The binder covers a patch of ubiquitin-related modifier 1, from Dikarya, where exposed beta strands offer leucine and isoleucine side chains. An acidic loop and helix border the patch, and the target's C-terminal tail runs out of it.

The target sequence is: MSGSSIPLLKITVELGGGTELLTANKKLKKHILQVPAEVFPNELSRDSDKAAGISDGSNVVTNGTQSRHPATMSDLIQLVCRDVIVERHGMLVESDGSMKPGILVLINDADWELEGEMEYELQDGDQICLISTLHGG

The starting design, a helical minibinder of 70 residues, is: QNVLERALAKVKDPKMRKRMARQGSYDLEVPPGEYEAMLKHHEELYEEYKGTAVGPLFKFLVNVFRALLQ

Predicted starting complex, target first:
């Protein structure tokens, strides 16, 4: 793939408070992910989300003018849902892609509310925590 | 209901108070029959994260659920 010189960001995602139970290896809490520093819209979304119409292969959003944007927390959450979570995705995200309110999100030990939430631009080496505060969540 | 407000009144740091109010309001939406399970869950979160920046948040929530149960 020529022109694929986009750097990869190394992002650590820690799952806590029961969110690790949504993964294939329920004892592994820390997941190191490689995220392209720039992505197309919904590039990292689940295939089922793509089939449901957000990115159903239609180029209505990308009709020959598609451009990459710097990868954000939103893109990371899509990737987590695609590659890390294997069941009960509704325990982590709403149907519209927003985060369930019972999930505490930390970006480098700071509440993501202070960093711009879904719009936070990822940095190489970022440490992200997703912690369920609800029992059995 | 007033337990959360009384606990928040003791918090001096406005940023921490806002975080505690938001999380406390959400966590308390569970039915009262779930409060004991929520206390246990938050005690576990506190033990795991007490050395981190969110330790005070979980300690606060433990105290709120303890007060709600007695």
């Amino acid at each position: 793939m020529s022109g694929s010189s986009i750097p990869l960001l190394k992002i650590t995602v820690e799952l806590g408070g029961g969110t690790e139970l949504l993964t294939a290896n329920k004892k592994l809490k820390k997941h190191i992910l490689q995220v392209p520093a720039e992505v197309f819209p919904n590039e990292l979304s689940r295939d089922s989300d793509k089939a449901a119409g957000i990115s159903d292969g239609s180029n209505v959003v990308t009709n020959g003018t598609q451009s990459r944007h710097p990868a954000t927390m939103s893109d990371l959450i899509q990737l987590v849902c695609r590659d890390v979570i294997v069941e009960r995705h509704g325990m982590l995200v709403e149907s519209d892609g927003s985060m369930k309110p019972g999930i505490l999100v930390l970006i480098n030990d700071a509440d993501w509310e202070l960093e711009g939430e879904m719009e936070y631009e990822l940095q190489d080496g970022d440490q992200i925590c997703l912690i369920s505060t609800l029992h059995g969540g | 209901q007033n337990v959360l407000e009384r606990a928040l009144a003791k918090v001096k740091d406005p940023k921490m108070r806002k975080r505690m109010a938001r999380q406390g309001s959400y966590d308390l939406e569970v039915p009262p029959g779930e409060y004991e399970a929520m206390l246990k869950h938050h005690e576990e979160l506190y033990e795991e994260y007490k050395g981190t920046a969110v330790g005070p948040l979980f300690k606060f929530l433990v105290n709120v659920f303890r007060a709600l149960l007695q």

At the outset, binder helix 2 reaches the acidic edge and the tail, helix 3 follows the tail onto the strands, and helix 4 rests on the exposed leucines. All structures and outcomes here come from computation, and none from experiment. Each mutant is built on, and compared with, the best design so far, called the incumbent. Residues belong to the binder unless marked as the target's.

## Mutant 1: positions 23, 26 and 49

Q23->N/Y26->Q/Y49->M comes out far behind in the prediction. In the incumbent, Q23 hydrogen-bonds to target T133, Y26 lies against target P101, G102 and L134, and Y49 bonds to target E14 while covering target I131. The mutant cannot be placed reliably. Shortening the amide and removing two aromatic rings may all contribute.

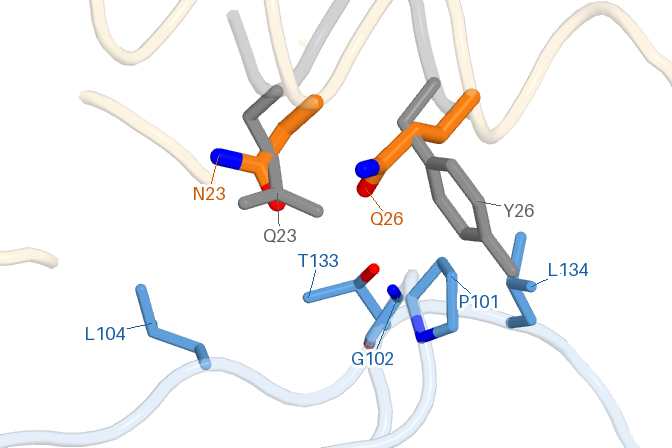
Y26->Q and Q23->N, with old side chains in gray, new ones in orange, and target P101, G102, L104, T133 and L134 in blue. The close-ups each come from a single predicted structure, whose polar contacts are dashed; a bond that most other predictions lack is treated as absent in the text.

## Mutant 2: positions 41 and 66

H41->Y/R66->K is computed to be unfavorable. H41 nestles among target G17, T133, L134 and H135. Tyrosine keeps its hydrogen bond to the backbone of target S132 and adds one to target G17, but gives up packing against target T133 and L134. Position 66 makes no lasting contact either way, so the larger ring is the likelier cause.

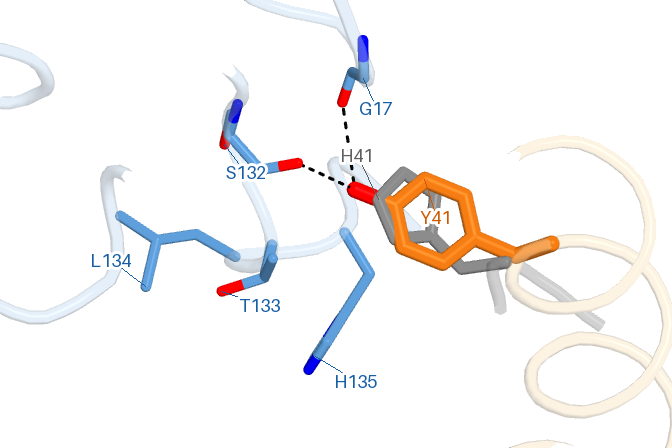
H41->Y beside target G17 and S132 to H135.

## Mutant 3: positions 19, 22 and 23

By the score, R19->N/R22->E/Q23->V is greatly inferior. R19 and R22 form salt bridges with target D111 and E113, and Q23 bonds to target T133. None of their replacements holds a steady contact. Trading two positive charges for a neutral and a negative one probably suits this acidic edge poorly.

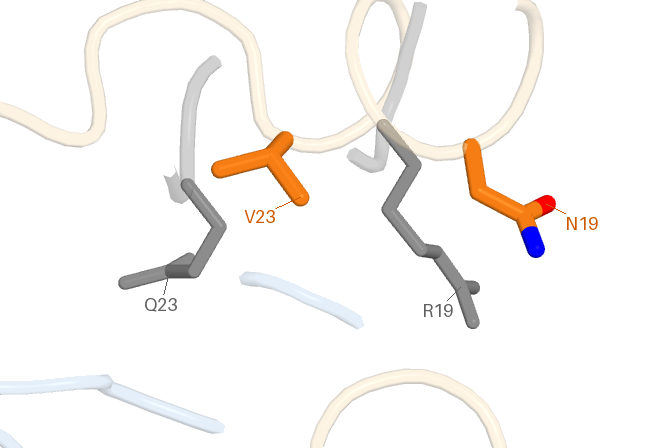
Q23->V and R19->N, with the old binder laid onto the new pose and no target residue near enough to draw.

## Mutant 4: positions 7, 48 and 53

A7->E/E48->K/A53->S comes out ahead in the prediction and becomes the incumbent. E48 pairs with target K29 but sits near the like charge of target E14. Lysine reverses that arrangement, exchanging one compromise for another. In the loop before helix 4, A53 only grazes target D109, whereas serine hydrogen-bonds to the backbone of target D109 and D111. L45 and T52 also gain packing, while position 7 has no steady contact. Anchoring the loop plausibly helps, though no mutation is isolated.

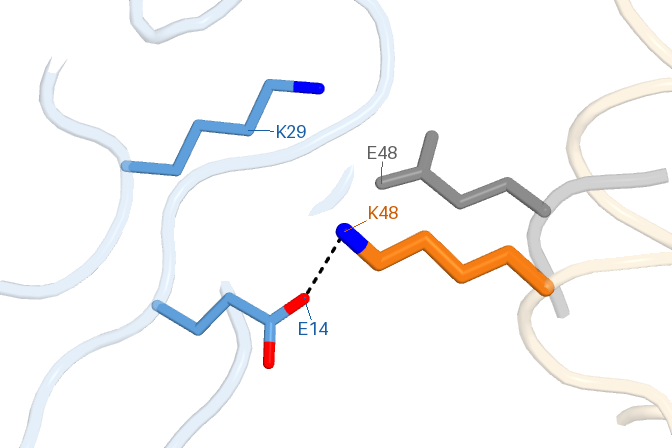
E48->K with target E14 and K29.

## Mutant 5: positions 37 and 58

A37->G/F58->D is computed to be favorable, and both mutations carry forward. The local contacts do not explain why: A37 rests on target H135 and F58 on target L104, and their replacements hardly reach those partners. Elsewhere, Q23 gains a hydrogen bond to the backbone of target P101 and H42 settles against target T133, which may compensate.

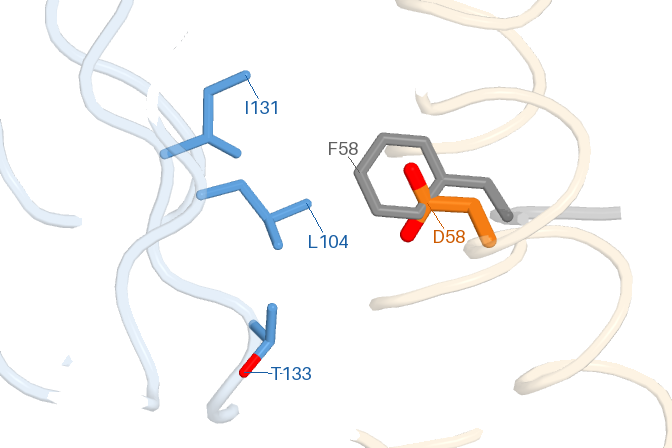
F58->D with target L104, I131 and T133.

## Mutant 6: positions 27, 42 and 53

The prediction puts D27->N/H42->Y/S53->Q far behind. In the incumbent, D27 and H42 both hydrogen-bond to target T133, while S53 fits against the target loop from D109 to D111. The mutant has no dependable pose, so the contacts cannot show whether the trouble begins at the tail or the loop.

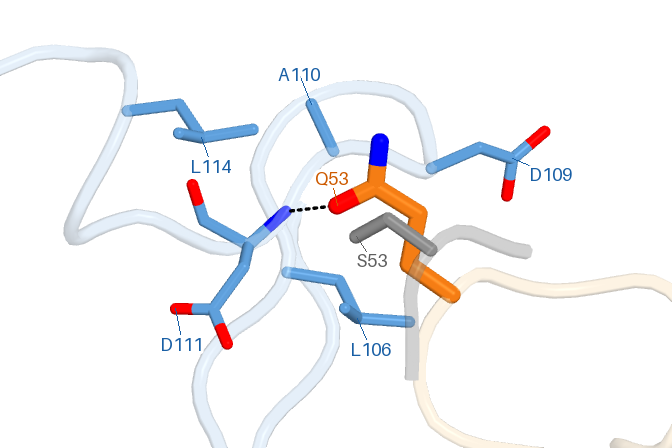
S53->Q with target L106, D109, A110, D111 and L114.

## Mutant 7: positions 42 and 53

H42->Y/S53->Q is also far inferior by the score. Keeping D27 does not restore a reliable pose, so these two mutations suffice for the loss. Glutamine carries its polar group farther out than serine and may miss the close backbone bonds, but this pair cannot separate that from the change at 42.

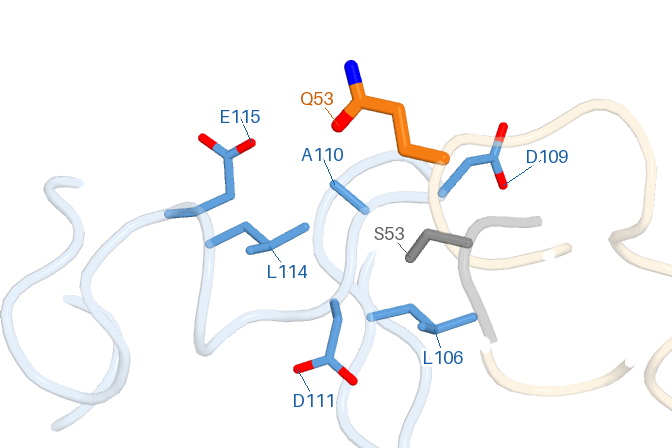
S53->Q amid target L106, D109 to D111, L114 and E115.

## Mutant 8: positions 38 and 53

M38->Y/S53->K is computed to be strongly unfavorable. The flexible M38 lies along target L134 and H135, where a rigid ring might fit less easily, and lysine removes the hydroxyl of S53. No trustworthy pose emerges, even though a positive charge beside target D109 and D111 looks attractive on paper.

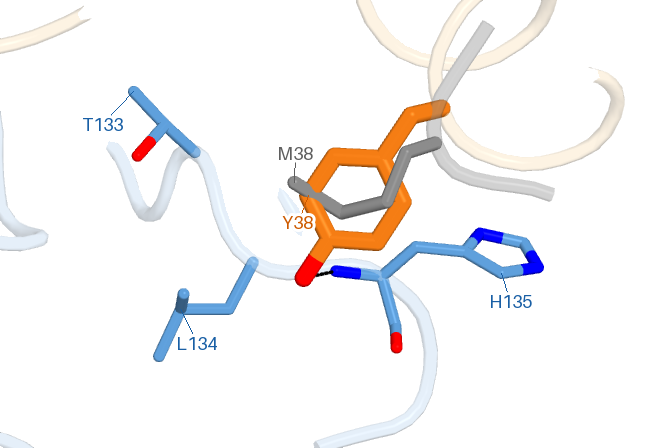
M38->Y with target T133, L134 and H135.

## Mutant 9: positions 27, 41 and 53

With D27->T/H41->R/S53->K, the design falls far behind in the prediction. The original residues hydrogen-bond to target T133, the backbone of target S132 and the target's acidic loop, respectively. Their replacements are all polar, yet the binder's placement becomes uncertain. Reach and shape probably matter as much as the ability to form hydrogen bonds.

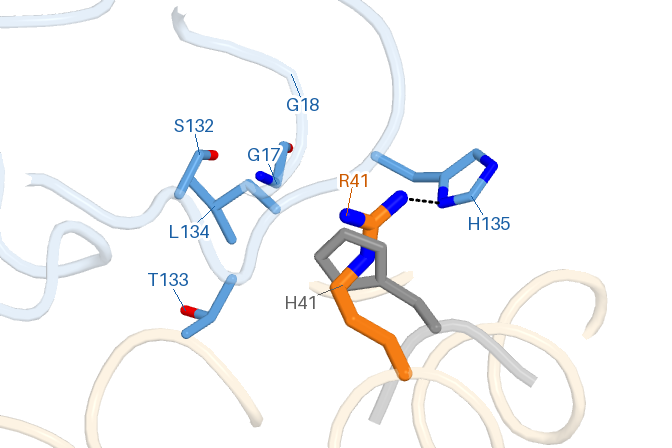
H41->R with target G17, G18 and S132 to H135.

## Mutant 10: positions 26, 42 and 57

Y26->L/H42->L/L57->Q proves much inferior by the score. It removes the ring lying on target P101 and G102, the imidazole beside target T133, and a nonpolar partner for target L104. Without a credible pose, one can only infer a mismatch: a greasy side chain at a hydrogen-bonding site, and a polar one on a greasy strand.

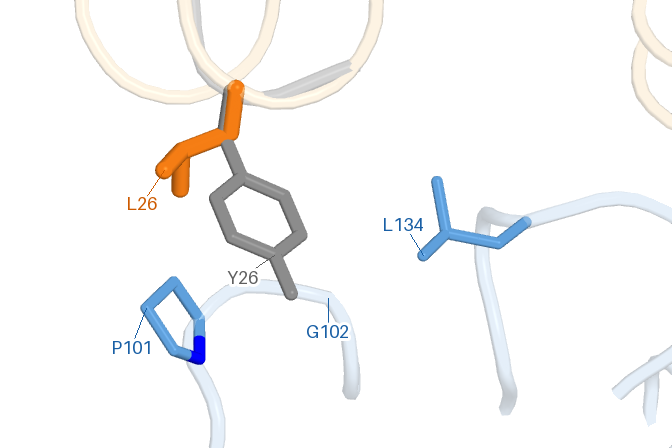
Y26->L laid onto the earlier design's pose, with target P101, G102 and L134.

## Mutant 11: positions 41 and 57

The computed effect of H41->L/L57->F is highly unfavorable. Leucine's side chain cannot reproduce the bond from H41 to the backbone of target S132, and phenylalanine adds bulk where L57 meets target L104. Either could matter, since the modelled complex is too uncertain to reveal new contacts.

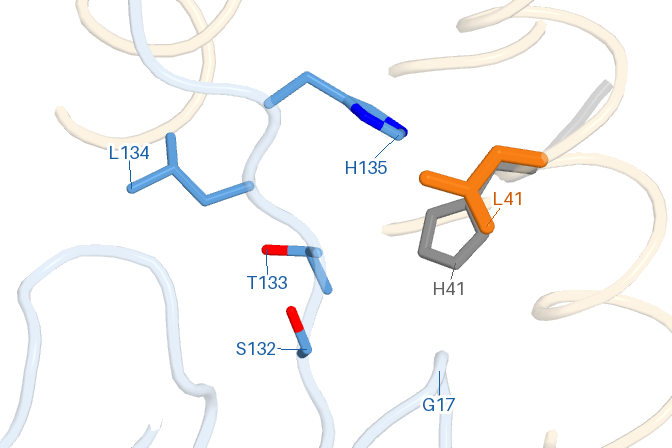
H41->L near target G17 and S132 to H135.

## Mutant 12: positions 22, 23 and 52

R22->H/Q23->I/T52->W lands far behind in the prediction, with no settled pose. Histidine, mostly neutral, is a doubtful substitute in the salt bridge to target E113. Isoleucine lacks the amide that bonds to target P101 and T133, and tryptophan may crowd the spot where T52 meets target L106 and D109.

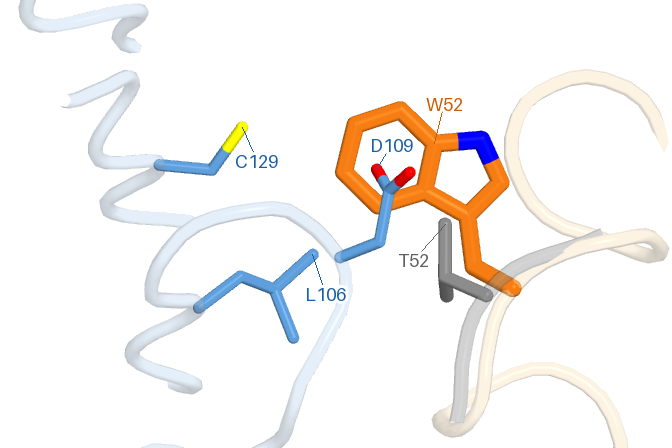
T52->W with target L106, D109 and C129.

## Mutant 13: positions 27, 37 and 42

D27->P/G37->A/H42->F is computed to be very unfavorable, and its placement is unresolved. Position 37 merely regains its original alanine near target H135. The other mutations are more suspect: both remove side chains that hydrogen-bond to target T133, and proline may also distort helix 2.

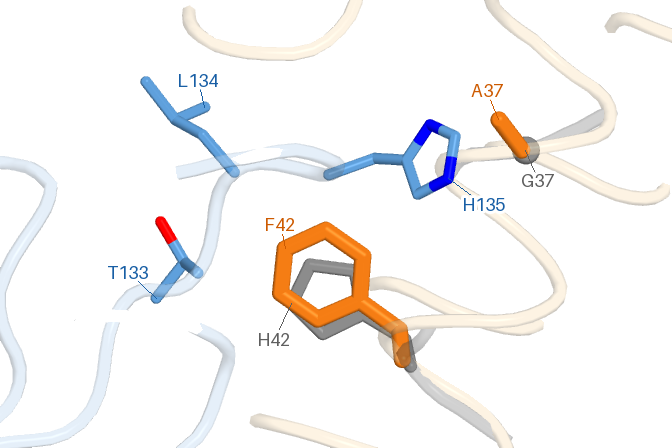
H42->F and G37->A laid onto the earlier design's pose, with target T133, L134 and H135.

## Mutant 14: positions 27, 42 and 58

D27->N/H42->Y/D58->L is superior by the score and takes over as the incumbent. N27 keeps the hydrogen bond to target T133 and adds packing against target L134. Y42 preserves the bond to the backbone of target T133, and L58 restores nonpolar contact with target L104.

Mutant 6 shares the first two mutations but has glutamine at 53 and aspartate at 58. That casts suspicion on S53->Q in mutants 6 and 7, although L58 could also be offsetting a cost here.

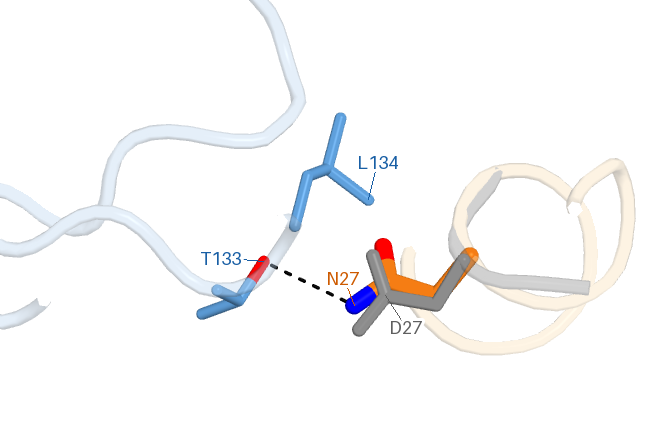
D27->N with target T133 and L134.

## Mutant 15: positions 26, 42 and 58

Y26->F/Y42->E/L58->H comes out far behind the new incumbent in the prediction. F26 still covers target P101, G102 and L134. However, E42 loses the hydrogen bond and scarcely meets target T133, while H58 only brushes target L104. The contacts point toward positions 42 and 58, without proving that the hydroxyl of Y26 is dispensable.

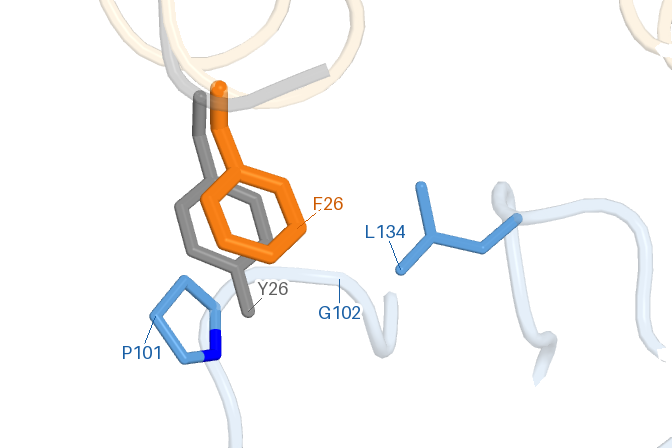
Y26->F with target P101, G102 and L134.

## Mutant 16: positions 26, 49 and 54

The score rates Y26->N/Y49->M/V54->K as far inferior. As in mutant 1, replacing these two tyrosines accompanies the loss of a reliable pose. In addition, V54 sits against target L104, L106 and D111. Lysine could in principle pair with the aspartate, but may be costly to bury beside the leucines.

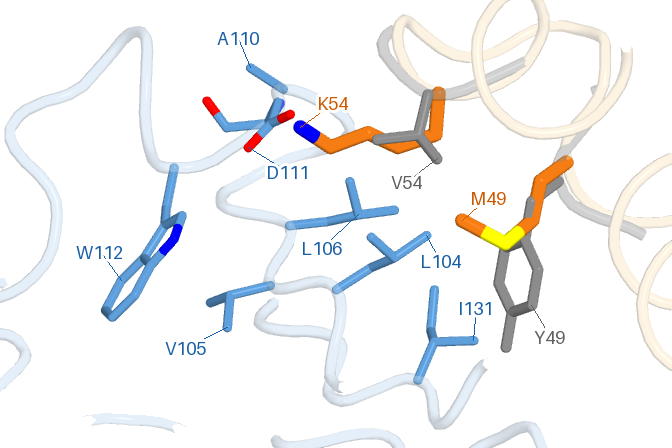
V54->K and Y49->M laid onto the earlier design's pose, with target residues including L104, L106, D111 and I131.

## Mutant 17: positions 41, 42 and 48

H41->M/Y42->I/K48->I is computed to be markedly unfavorable, by a wide margin. M41 still lies against the tail but lacks histidine's bonds to the backbone of target S132 and H135. I42 hardly reaches target T133, and I48 forfeits the salt bridge to target E14. Nonpolar packing seems unable to replace this set of polar contacts.

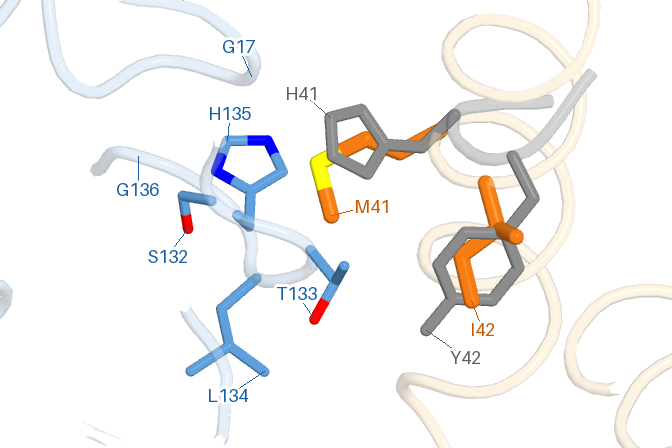
H41->M and Y42->I with target G17 and S132 to G136.

## Mutant 18: positions 53 and 54

S53->W/V54->H comes out behind in the prediction. W53 retains the main-chain bond to target D109 and reaches target L114, so a large residue can fit here, but serine's bond to the backbone of target D111 disappears. H54 keeps valine's partners, adds target V105 and hydrogen-bonds to target D111. These contacts do not clearly explain the result, though burying a polar ring by the leucines may carry a cost.

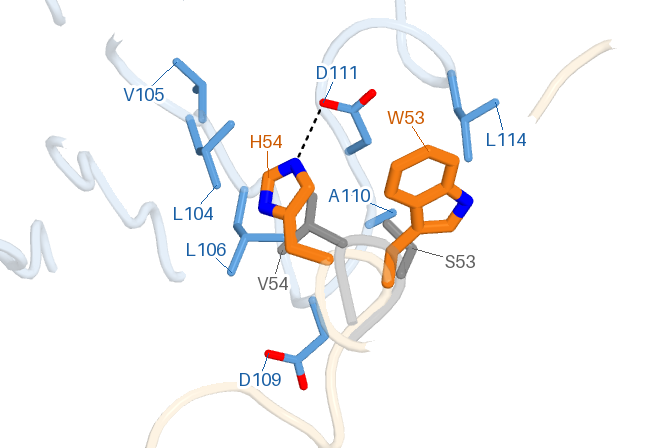
S53->W and V54->H with target L104 to L106, D109 to D111 and L114.

## What the target wants

The best design is mutant 14, which is far superior to the start by the score and has a confidently predicted interface. It carries A7->E/D27->N/A37->G/H42->Y/E48->K/A53->S/F58->L, accumulated through mutants 4, 5 and 14.

Its sequence is: QNVLERELAKVKDPKMRKRMARQGSYNLEVPPGEYEGMLKHYEELYEKYKGTSVGPLLKFLVNVFRALLQ

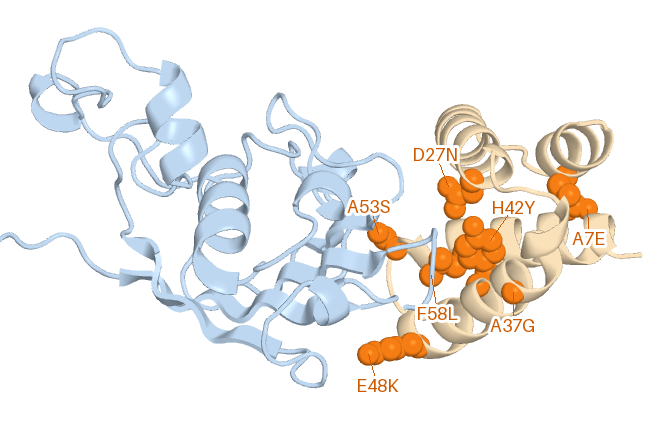
The final complex, with the target in pale blue, the binder in pale orange, and side chains that differ from the start as orange spheres.

Along the target's tail, the predictions favor side chains that both pack and hydrogen-bond. H41 bonds to the backbone of target S132 and H135, and every mutant replacing it falls behind. N27 and Y42 engage target T133, while the aromatic Y26 and flexible M38 cover target L134. Nearby, Q23 offers its amide to the backbone of target P101.

At the acidic edge, the predictions favor positive R19 and R22 facing target D111 and E113, with the small polar T52 and S53 against the target's loop. Over the strands, they favor aliphatic L45, V54, L57 and L58 on target L104, L106 and I131, with K48 and Y49 meeting target E14. Position 58 appears more forgiving, since aspartate there also belongs to an improved design.

The predictions disfavor designs that strip positive charge from helix 2, replace the tail's hydrogen-bonding partners with nonpolar residues, remove the rings at 26 and 49, or enlarge residues 52 to 54. Because every mutant combines mutations, these preferences are firmer for groups of positions than for any single residue.